Binder swaps against a bacterial D-aminoacyl-tRNA deacylase

The target is bacterial D-aminoacyl-tRNA deacylase: MKVLMQRVSEAHVDVSGRTVGAIDNGLLLFIGIEKHDDTALVDRMVERIIGYRVFADERGKMNWDVRDAGGALLAISQFTLVADTRKGRRPSFSSAADPVLARPLYEHCVAQLKAHGLPVATGVFAAEMQVSLVNDGPVTFMLEM

Starting minibinder: GEEEEARARRRKVRLRFTIRAPPGGSEEEVEDALENAKQMAKALGVDASDVSMKLSDDGRSLSMNMTTFSDLEEFRRLR

Structure prediction before any mutation:
């Protein structure tokens, strides 16, 4: 499982010209599900996301996670994150889970983020999406498990 | 059929960045935001031909648009 985290002052996602999810300050999450992922691995990744210290505290030091900052999450499924570019002349997506597996694990990830009491907005799985954001920082991290 | 394949080819995530300097911000902060946006594009597997950039008239904000695939089954059918 791979998650690209982008700290934002705002973000939203449009489908067919309509906003289907929006946040103010928080994290924009792109989520790539792999063939070997399961609910236990997703649960551990959720703990890493919500505890990742990428927000400045009152002294300007990166000691706060998203909960401390009072931030929201915008969670978007994106299979291209699991591209392997280390070998060959083309990206490989052989580790990317098919939609029959990827959709329920993505939905489980969203449900677990919500279960921790965070505001969570989403896109639409595998839809044509227009994602807009204003960088805060910028602060970008790839989490891998 | 061919109509389904054409529609599937249009299934993409479009990313739009608005990069803003803080009040009194520097060109260095804009350059840092640009480098961050390039890192995001690389991580998302965005083809260079699907990236467009526009600098604001005052040179303090950068708008980037990127397009990639959102549907793995459609991507595999096209490759």
């Amino acid at each position: 499982m791979k998650v690209l985290m982008q700290r934002v002052s705002e973000a939203h996602v449009d489908v067919s010209g309509r906003t289907v999810g929006a946040i103010d300050n928080g994290l924009l999450l792109f989520i790539g599900i792999e063939k070997h992922d399961d609910t236990a691995l997703v649960d551990r990744m959720v703990e890493r996301i919500i505890g990742y210290r990428v927000f400045a505290d009152e002294r300007g030091k990166m000691n706060w996670d998203v909960r401390d900052a009072g931030g929201a999450l915008l969670a978007i499924s994106q299979f291209t994150l699991v591209a392997d570019t280390r070998k060959g002349r083309r990206p490989s997506f052989s580790s990317a889970a098919d939609p029959v597996l990827a959709r329920p694990l993505y939905e489980h990830c969203v449900a677990q983020l919500k279960a921790h009491g965070l505001p969570v907005a989403t896109g639409v799985f595998a839809a044509e999406m227009q994602v807009s954001l204003v960088n805060d920082g910028p602060v970008t991290f790839m989490l891998e498990m | 059929g061919e109509e389904e394949e054409a529609r599937a080819r249009r299934r993409k995530v479009r990313l739009r960045f608005t990069i803003r300097a803080p009040p009194g911000g520097s060109e260095e902060e804009v350059e840092d935001a640009l480098e961050n946006a390039k890192q995001m594009a690389k991580a998302l597997g965005v083809d260079a031909s699907d990236v467009s950039m526009k600098l604001s008239d005052d040179g303090r904000s950068l708008s980037m648009n990127m397009t990639t695939f959102s549907d793995l089954e459609e991507f595999r059918r096209l490759r």

Nothing here has been measured; all structures and binding outcomes are computed predictions.

1. With A43P, the binder is predicted to bind worse than the parent sequence. Ala43, in its second helix, rests against target Leu4. Proline keeps that contact and reaches target Met142, but it lacks the backbone NH a helix needs, which may outweigh the gain.

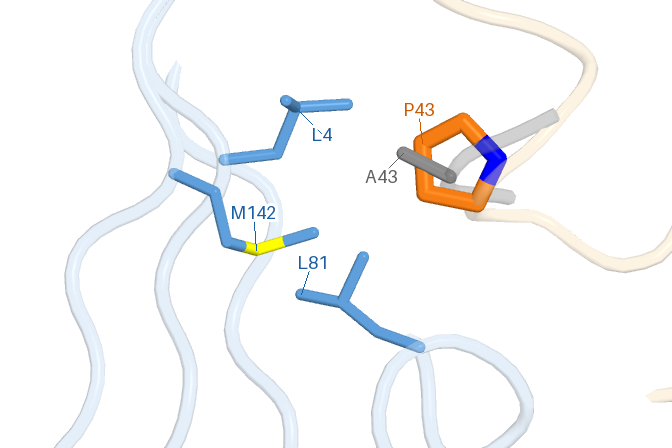
A43P near target Leu4, Leu81 and Met142, with the old side chain gray, the new one orange and target residues blue. Dashes in these pictures mark polar contacts in a single prediction; the text follows the consensus of the predictions, so the two can differ.

2. A43V is also predicted to bind worse. Valine likewise adds target Met142 to the Leu4 contact. Both replacements are larger than alanine and less comfortable in a helix, so this position probably favors a small helix former.

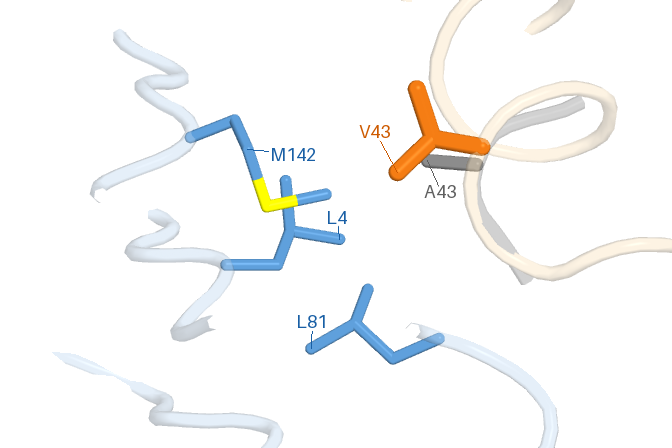
A43V with target Leu4, Leu81 and Met142.

3. Pairing A43V with S70A gives a candidate predicted to bind worse. Binder Ser70, in a loop, hydrogen-bonds to the backbone of target Ala126 and Ala127, which alanine's side chain cannot do. Binder Val43 meets target Met142 but leaves Leu4. A43V is unfavorable alone, so the cost of S70A is unclear.

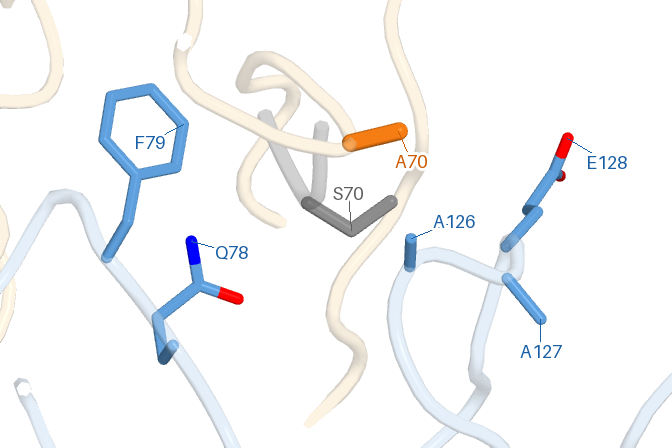
S70A with target Phe79, Ala126, Ala127 and Glu128.

4. V13L and T18I together are predicted to bind better. Both lie on the binder's first strand, which pairs with a target strand. Val13 only grazes target Gln78, Met129 and Val131, while the longer leucine settles against them and Phe30. Binder Ile18 keeps threonine's backbone bond to target Leu133, adds one to Asn135 and touches Val134. Fuller nonpolar contact and longer pairing could both help. The two swaps enter the parent sequence.

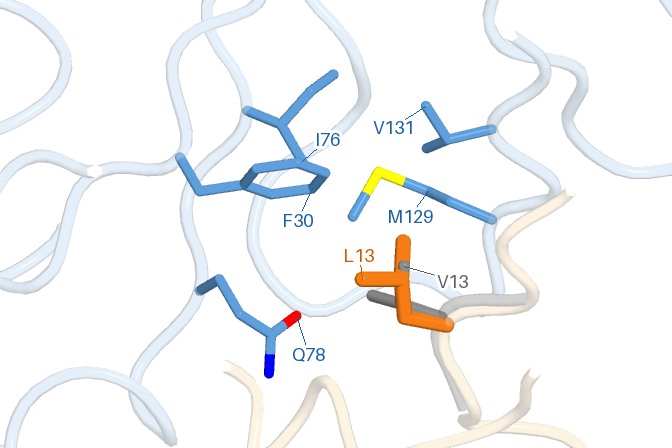
V13L among target Phe30, Ile76, Gln78, Met129 and Val131.

5. The K12Y candidate is predicted to bind better and becomes the parent sequence. Lysine and tyrosine make the same backbone bond to target Met129, so the local contacts don't explain the gain. Tyrosine's preference for strands might steady this end of the binder's first strand.

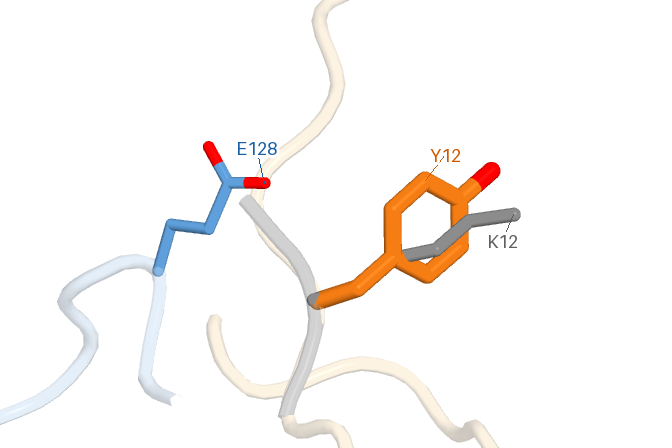
K12Y beside target Glu128.

6. T68I is predicted to bind far worse. Thr68, on the binder's third strand, just brushes target Gln78 and Thr80. Isoleucine presses closer to Gln78, while binder Arg14, Arg16 and Phe17 lose contact with target Gln130, Ser132 and Gln6, respectively. The local gain may come at the first strand's expense.

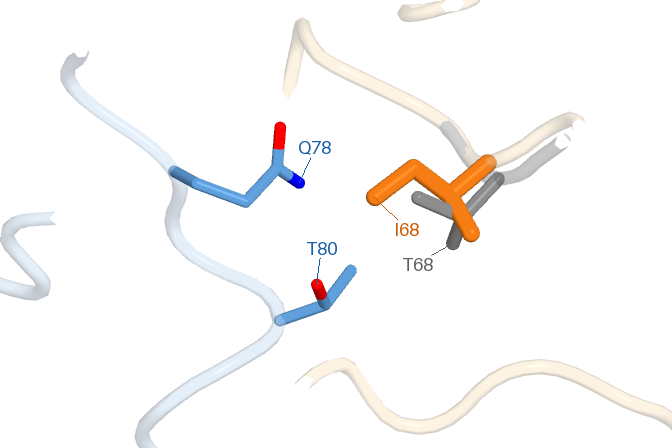
T68I with target Gln78 and Thr80.

7. Combining Y12F, L44I, S70T and L72P, the next candidate is predicted to bind far worse. Binder Phe12 loses the backbone bond to target Met129, and Ile44 trades target Leu81 for Leu4 and Gln78. Binder Thr70 touches target Ala126 but drops the bond to Ala127. Pro72, in the binder's third helix, keeps target Phe79 and loses Ala96. No single swap can be blamed.

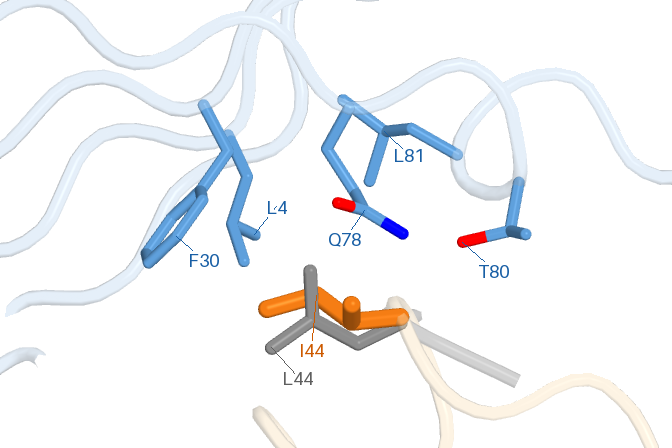
L44I among target Leu4, Phe30, Gln78, Thr80 and Leu81.

8. With Y12W, R14A, S70D and E73Q, the design is predicted to bind far worse. The binder moves, and its positions 12, 70 and 73 no longer hold the target. Binder Ala14 cannot make arginine's salt bridge to target Glu128. Binder Arg16 and Ile18 now bond to target Met129 and Val131, suggesting that the strand has slipped out of register.

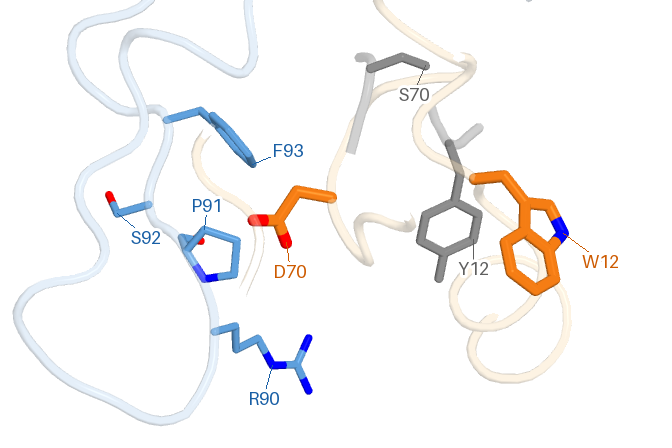
S70D and Y12W with target Arg90, Pro91, Ser92 and Phe93, the old binder overlaid on the new pose.

9. M40R plus F69P is predicted to bind far worse. Met40, on the binder's second helix, lies against target Leu4, Gln6 and Phe30. Arginine abandons this largely nonpolar patch to hydrogen-bond with target Thr140. Binder Pro69 stays against target Phe79 but lacks phenylalanine's backbone bond to Gln78. Either loss could matter.

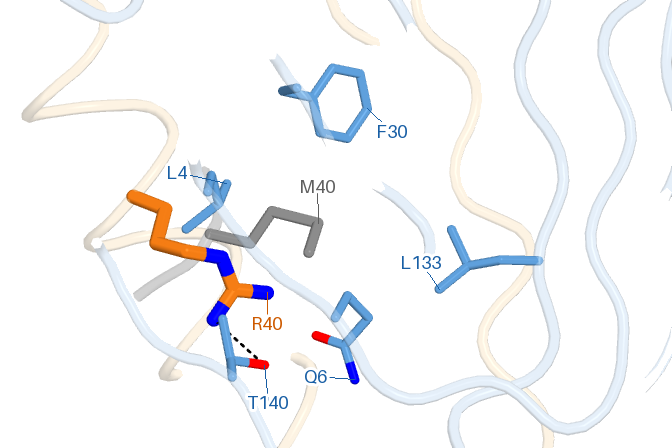
M40R with target Leu4, Gln6, Phe30, Leu133 and Thr140.

10. The candidate carrying L15F, R16H, I18L and E73D is predicted to bind far worse. Binder Phe15 adds target Gln78 to leucine's contacts, but Asp73 falls away from target Pro99. Binder His16 loses the backbone bond to target Leu133, and Leu18 the one to Asn135. With binder Tyr12 also releasing target Met129, frayed strand pairing is a plausible cause.

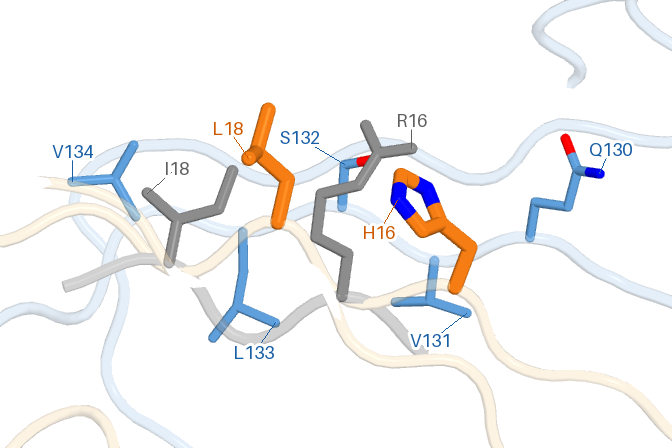
R16H and I18L along target Gln130 to Val134.

11. R14M, T68I, L72K and R76E yield a design predicted to bind worse. Binder Met14 gives up the salt bridge to target Glu128 and its strand pairing, landing by target Phe79, while Ile68 meets target Phe93. Binder Lys72 leaves the nonpolar target residues Phe79 and Ala96, and Glu76 cannot keep arginine's salt bridge to target Asp98.

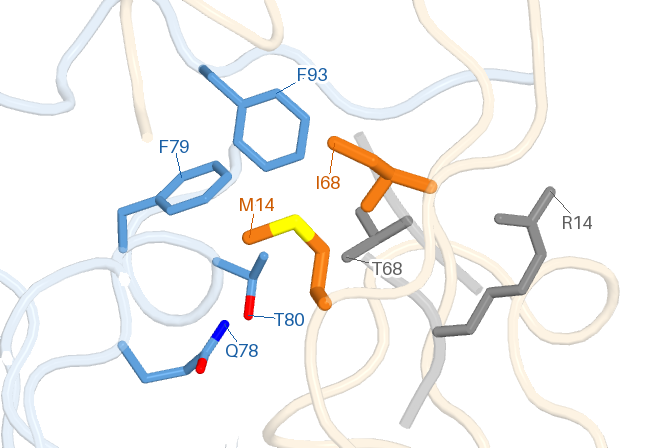
R14M and T68I with target Gln78, Phe79, Thr80 and Phe93, the old binder overlaid on the new pose.

12. Swapping in F69M and D71T, the binder is predicted to bind far worse. It sits differently on the target: Met69 loses the backbone bond to target Gln78, Thr71 leaves target Ala126, and both only skim target Phe79. Binder Tyr12 and Leu13 lose contacts too, so the disturbance reaches the first strand.

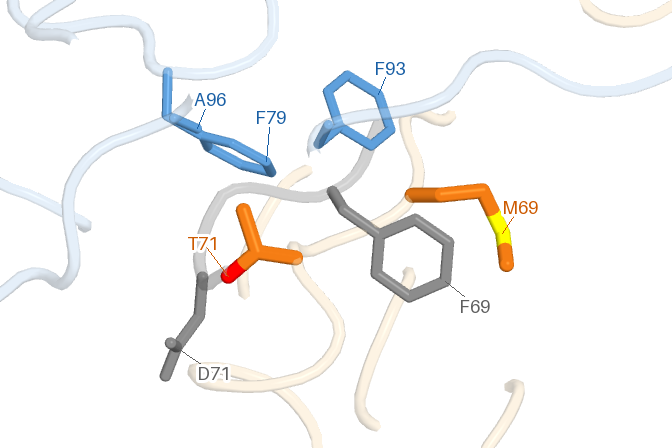
F69M and D71T near target Phe79, Phe93 and Ala96, the old binder overlaid on the new pose.

13. R14H, I19Q, F69P and S70T together are predicted to bind better, and all join the parent sequence. Binder His14 replaces the salt bridge to target Glu128 with a hydrogen bond and preserves strand pairing. Binder Gln19 hydrogen-bonds to target Asn135, where isoleucine had no lasting partner. Binder Pro69 this time retains both the bond to target Gln78 and the Phe79 contact, and Thr70 rests on target Ala126 and Ala127 in place of serine's bond. Credit cannot be divided, but F69P and S70T, each seen earlier in an unfavorable combination, are tolerated here.

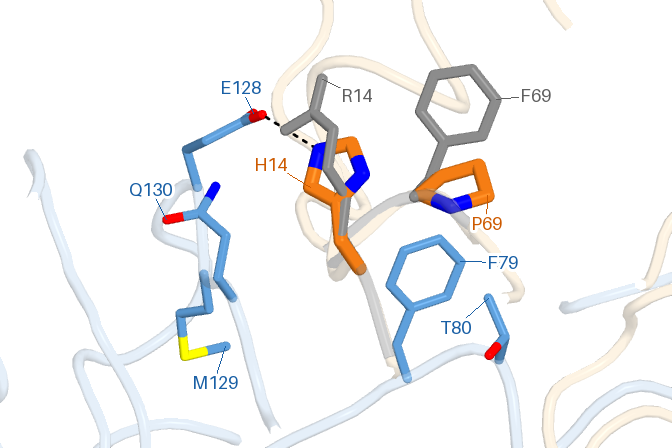
R14H and F69P with target Phe79, Thr80, Glu128, Met129 and Gln130.

14. On its own, M40R is predicted to bind far worse. Binder Met40 touches target Leu4, Gln6, Phe30 and now Leu133, whereas arginine reaches only Thr140. A charged side chain probably cannot sit in this greasy patch, which may also account for much of candidate 9's result.

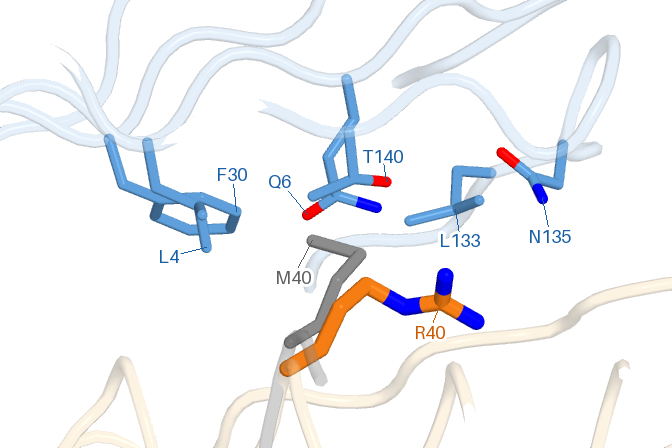
M40R with target Leu4, Gln6, Phe30, Leu133, Asn135 and Thr140.

15. F75Y is predicted to bind about as well as the parent sequence, which stays unchanged. Either ring, on the binder's third helix, lies against target Phe79 and Phe93, and the added hydroxyl appears to contribute little.

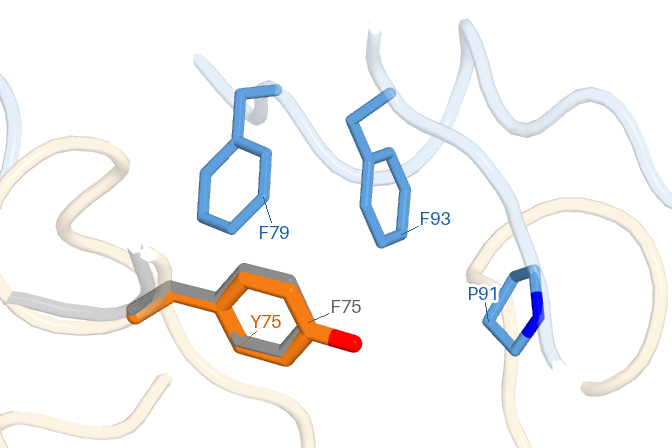
F75Y beside target Phe79, Pro91 and Phe93.

16. R16V, F17M, Q39H and T68L leave predicted binding much the same and are not kept. Binder Val16 preserves strand pairing but loses target Ser132, and Met17 keeps target Leu133 but not Asn135. Binder His39 drops glutamine's bond to the target Thr140 backbone. Binder Leu68 meets target Gln78, as isoleucine does in candidate 6, so that contact is not necessarily harmful. Gains and losses may cancel.

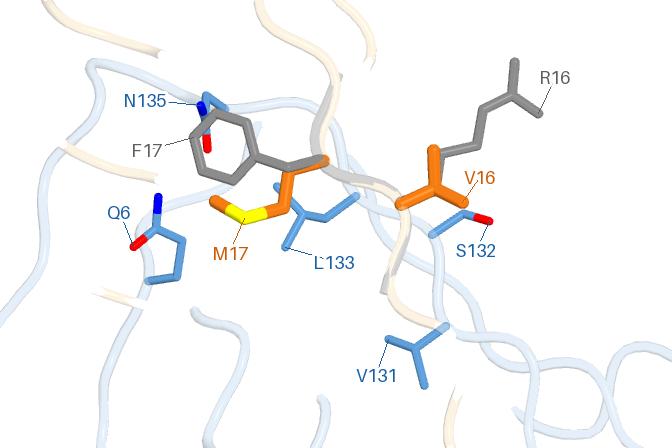
R16V and F17M with target Gln6, Val131, Ser132, Leu133 and Asn135.

17. With T70A, the candidate is predicted to bind worse. Binder Thr70 sits against target Ala126 and Ala127, while alanine ends up by Phe79. The smaller side chain probably holds the binder's loop less firmly against that target loop.

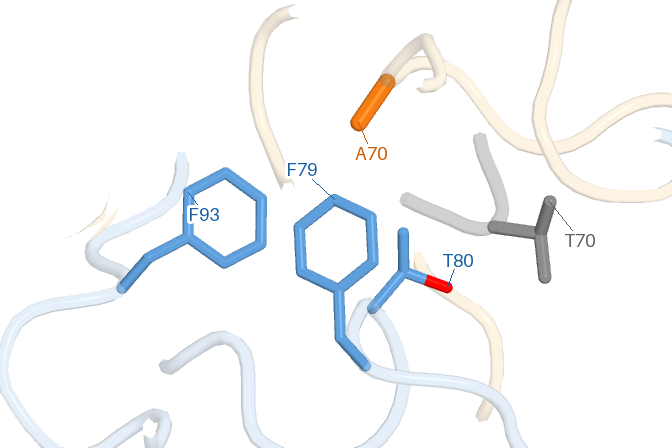
T70A with target Phe79, Thr80 and Phe93, the old binder overlaid on the new pose.

18. F17Q, I18T, M40R and L44F combined are predicted to bind worse. Binder Gln17 adds a hydrogen bond to target Gln6, and Phe44 spreads onto target Leu4, Gln78 and Leu81. However, binder Thr18 loses target Val134, and Arg40 again vacates the nonpolar patch. The drop is milder than with M40R alone, so the other swaps may partly compensate.

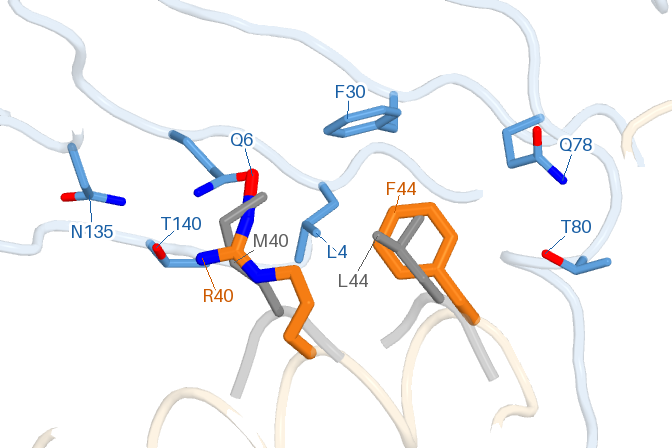
L44F and M40R with target Leu4, Gln6, Phe30, Gln78, Thr80 and Thr140.

The best design overall is candidate 13, which carries K12Y, V13L, R14H, T18I, I19Q, F69P and S70T and is predicted to bind far better than the start: GEEEEARARRRYLHLRFIQRAPPGGSEEEVEDALENAKQMAKALGVDASDVSMKLSDDGRSLSMNMTTPTDLEEFRRLR

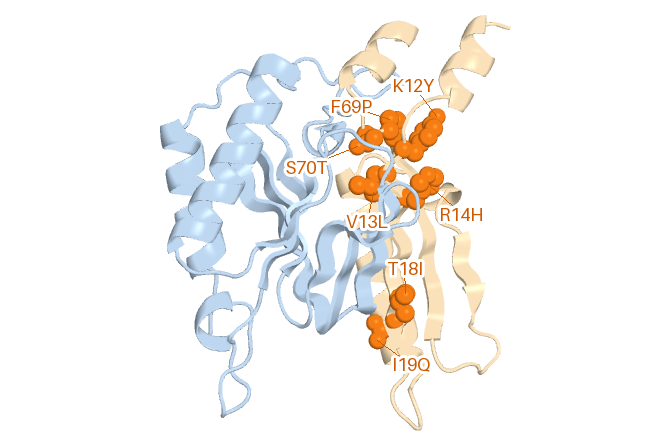
The final complex, with the target pale blue, the binder pale orange and side chains that differ from the start as orange spheres.

The predictions favor a binder whose residues 12 to 18 pair, backbone to backbone, with target Met129 through Asn135. Along that binder strand, they favor tyrosine over lysine at 12 and leucines at 13 and 15 against target Phe30 and Val131. The best design also has isoleucine at 18 against target Val134, and polar side chains at 14 and 19 for target Glu128 and Asn135, though these swaps were only tried in combination.

On the binder's second helix, the predictions favor nonpolar methionine at 40 and small alanine at 43, both facing target Leu4. Further along, threonine suits binder position 70 beside target Ala126 and Ala127. Target Phe79 is covered by binder Pro69, Leu72 and an aromatic ring at 75, while binder Arg76 pairs with target Asp98.

The swaps to avoid, by these predictions, are arginine at 40, proline or valine at 43, isoleucine at 68 and alanine at 70, along with combinations that shorten or displace the strand pairing.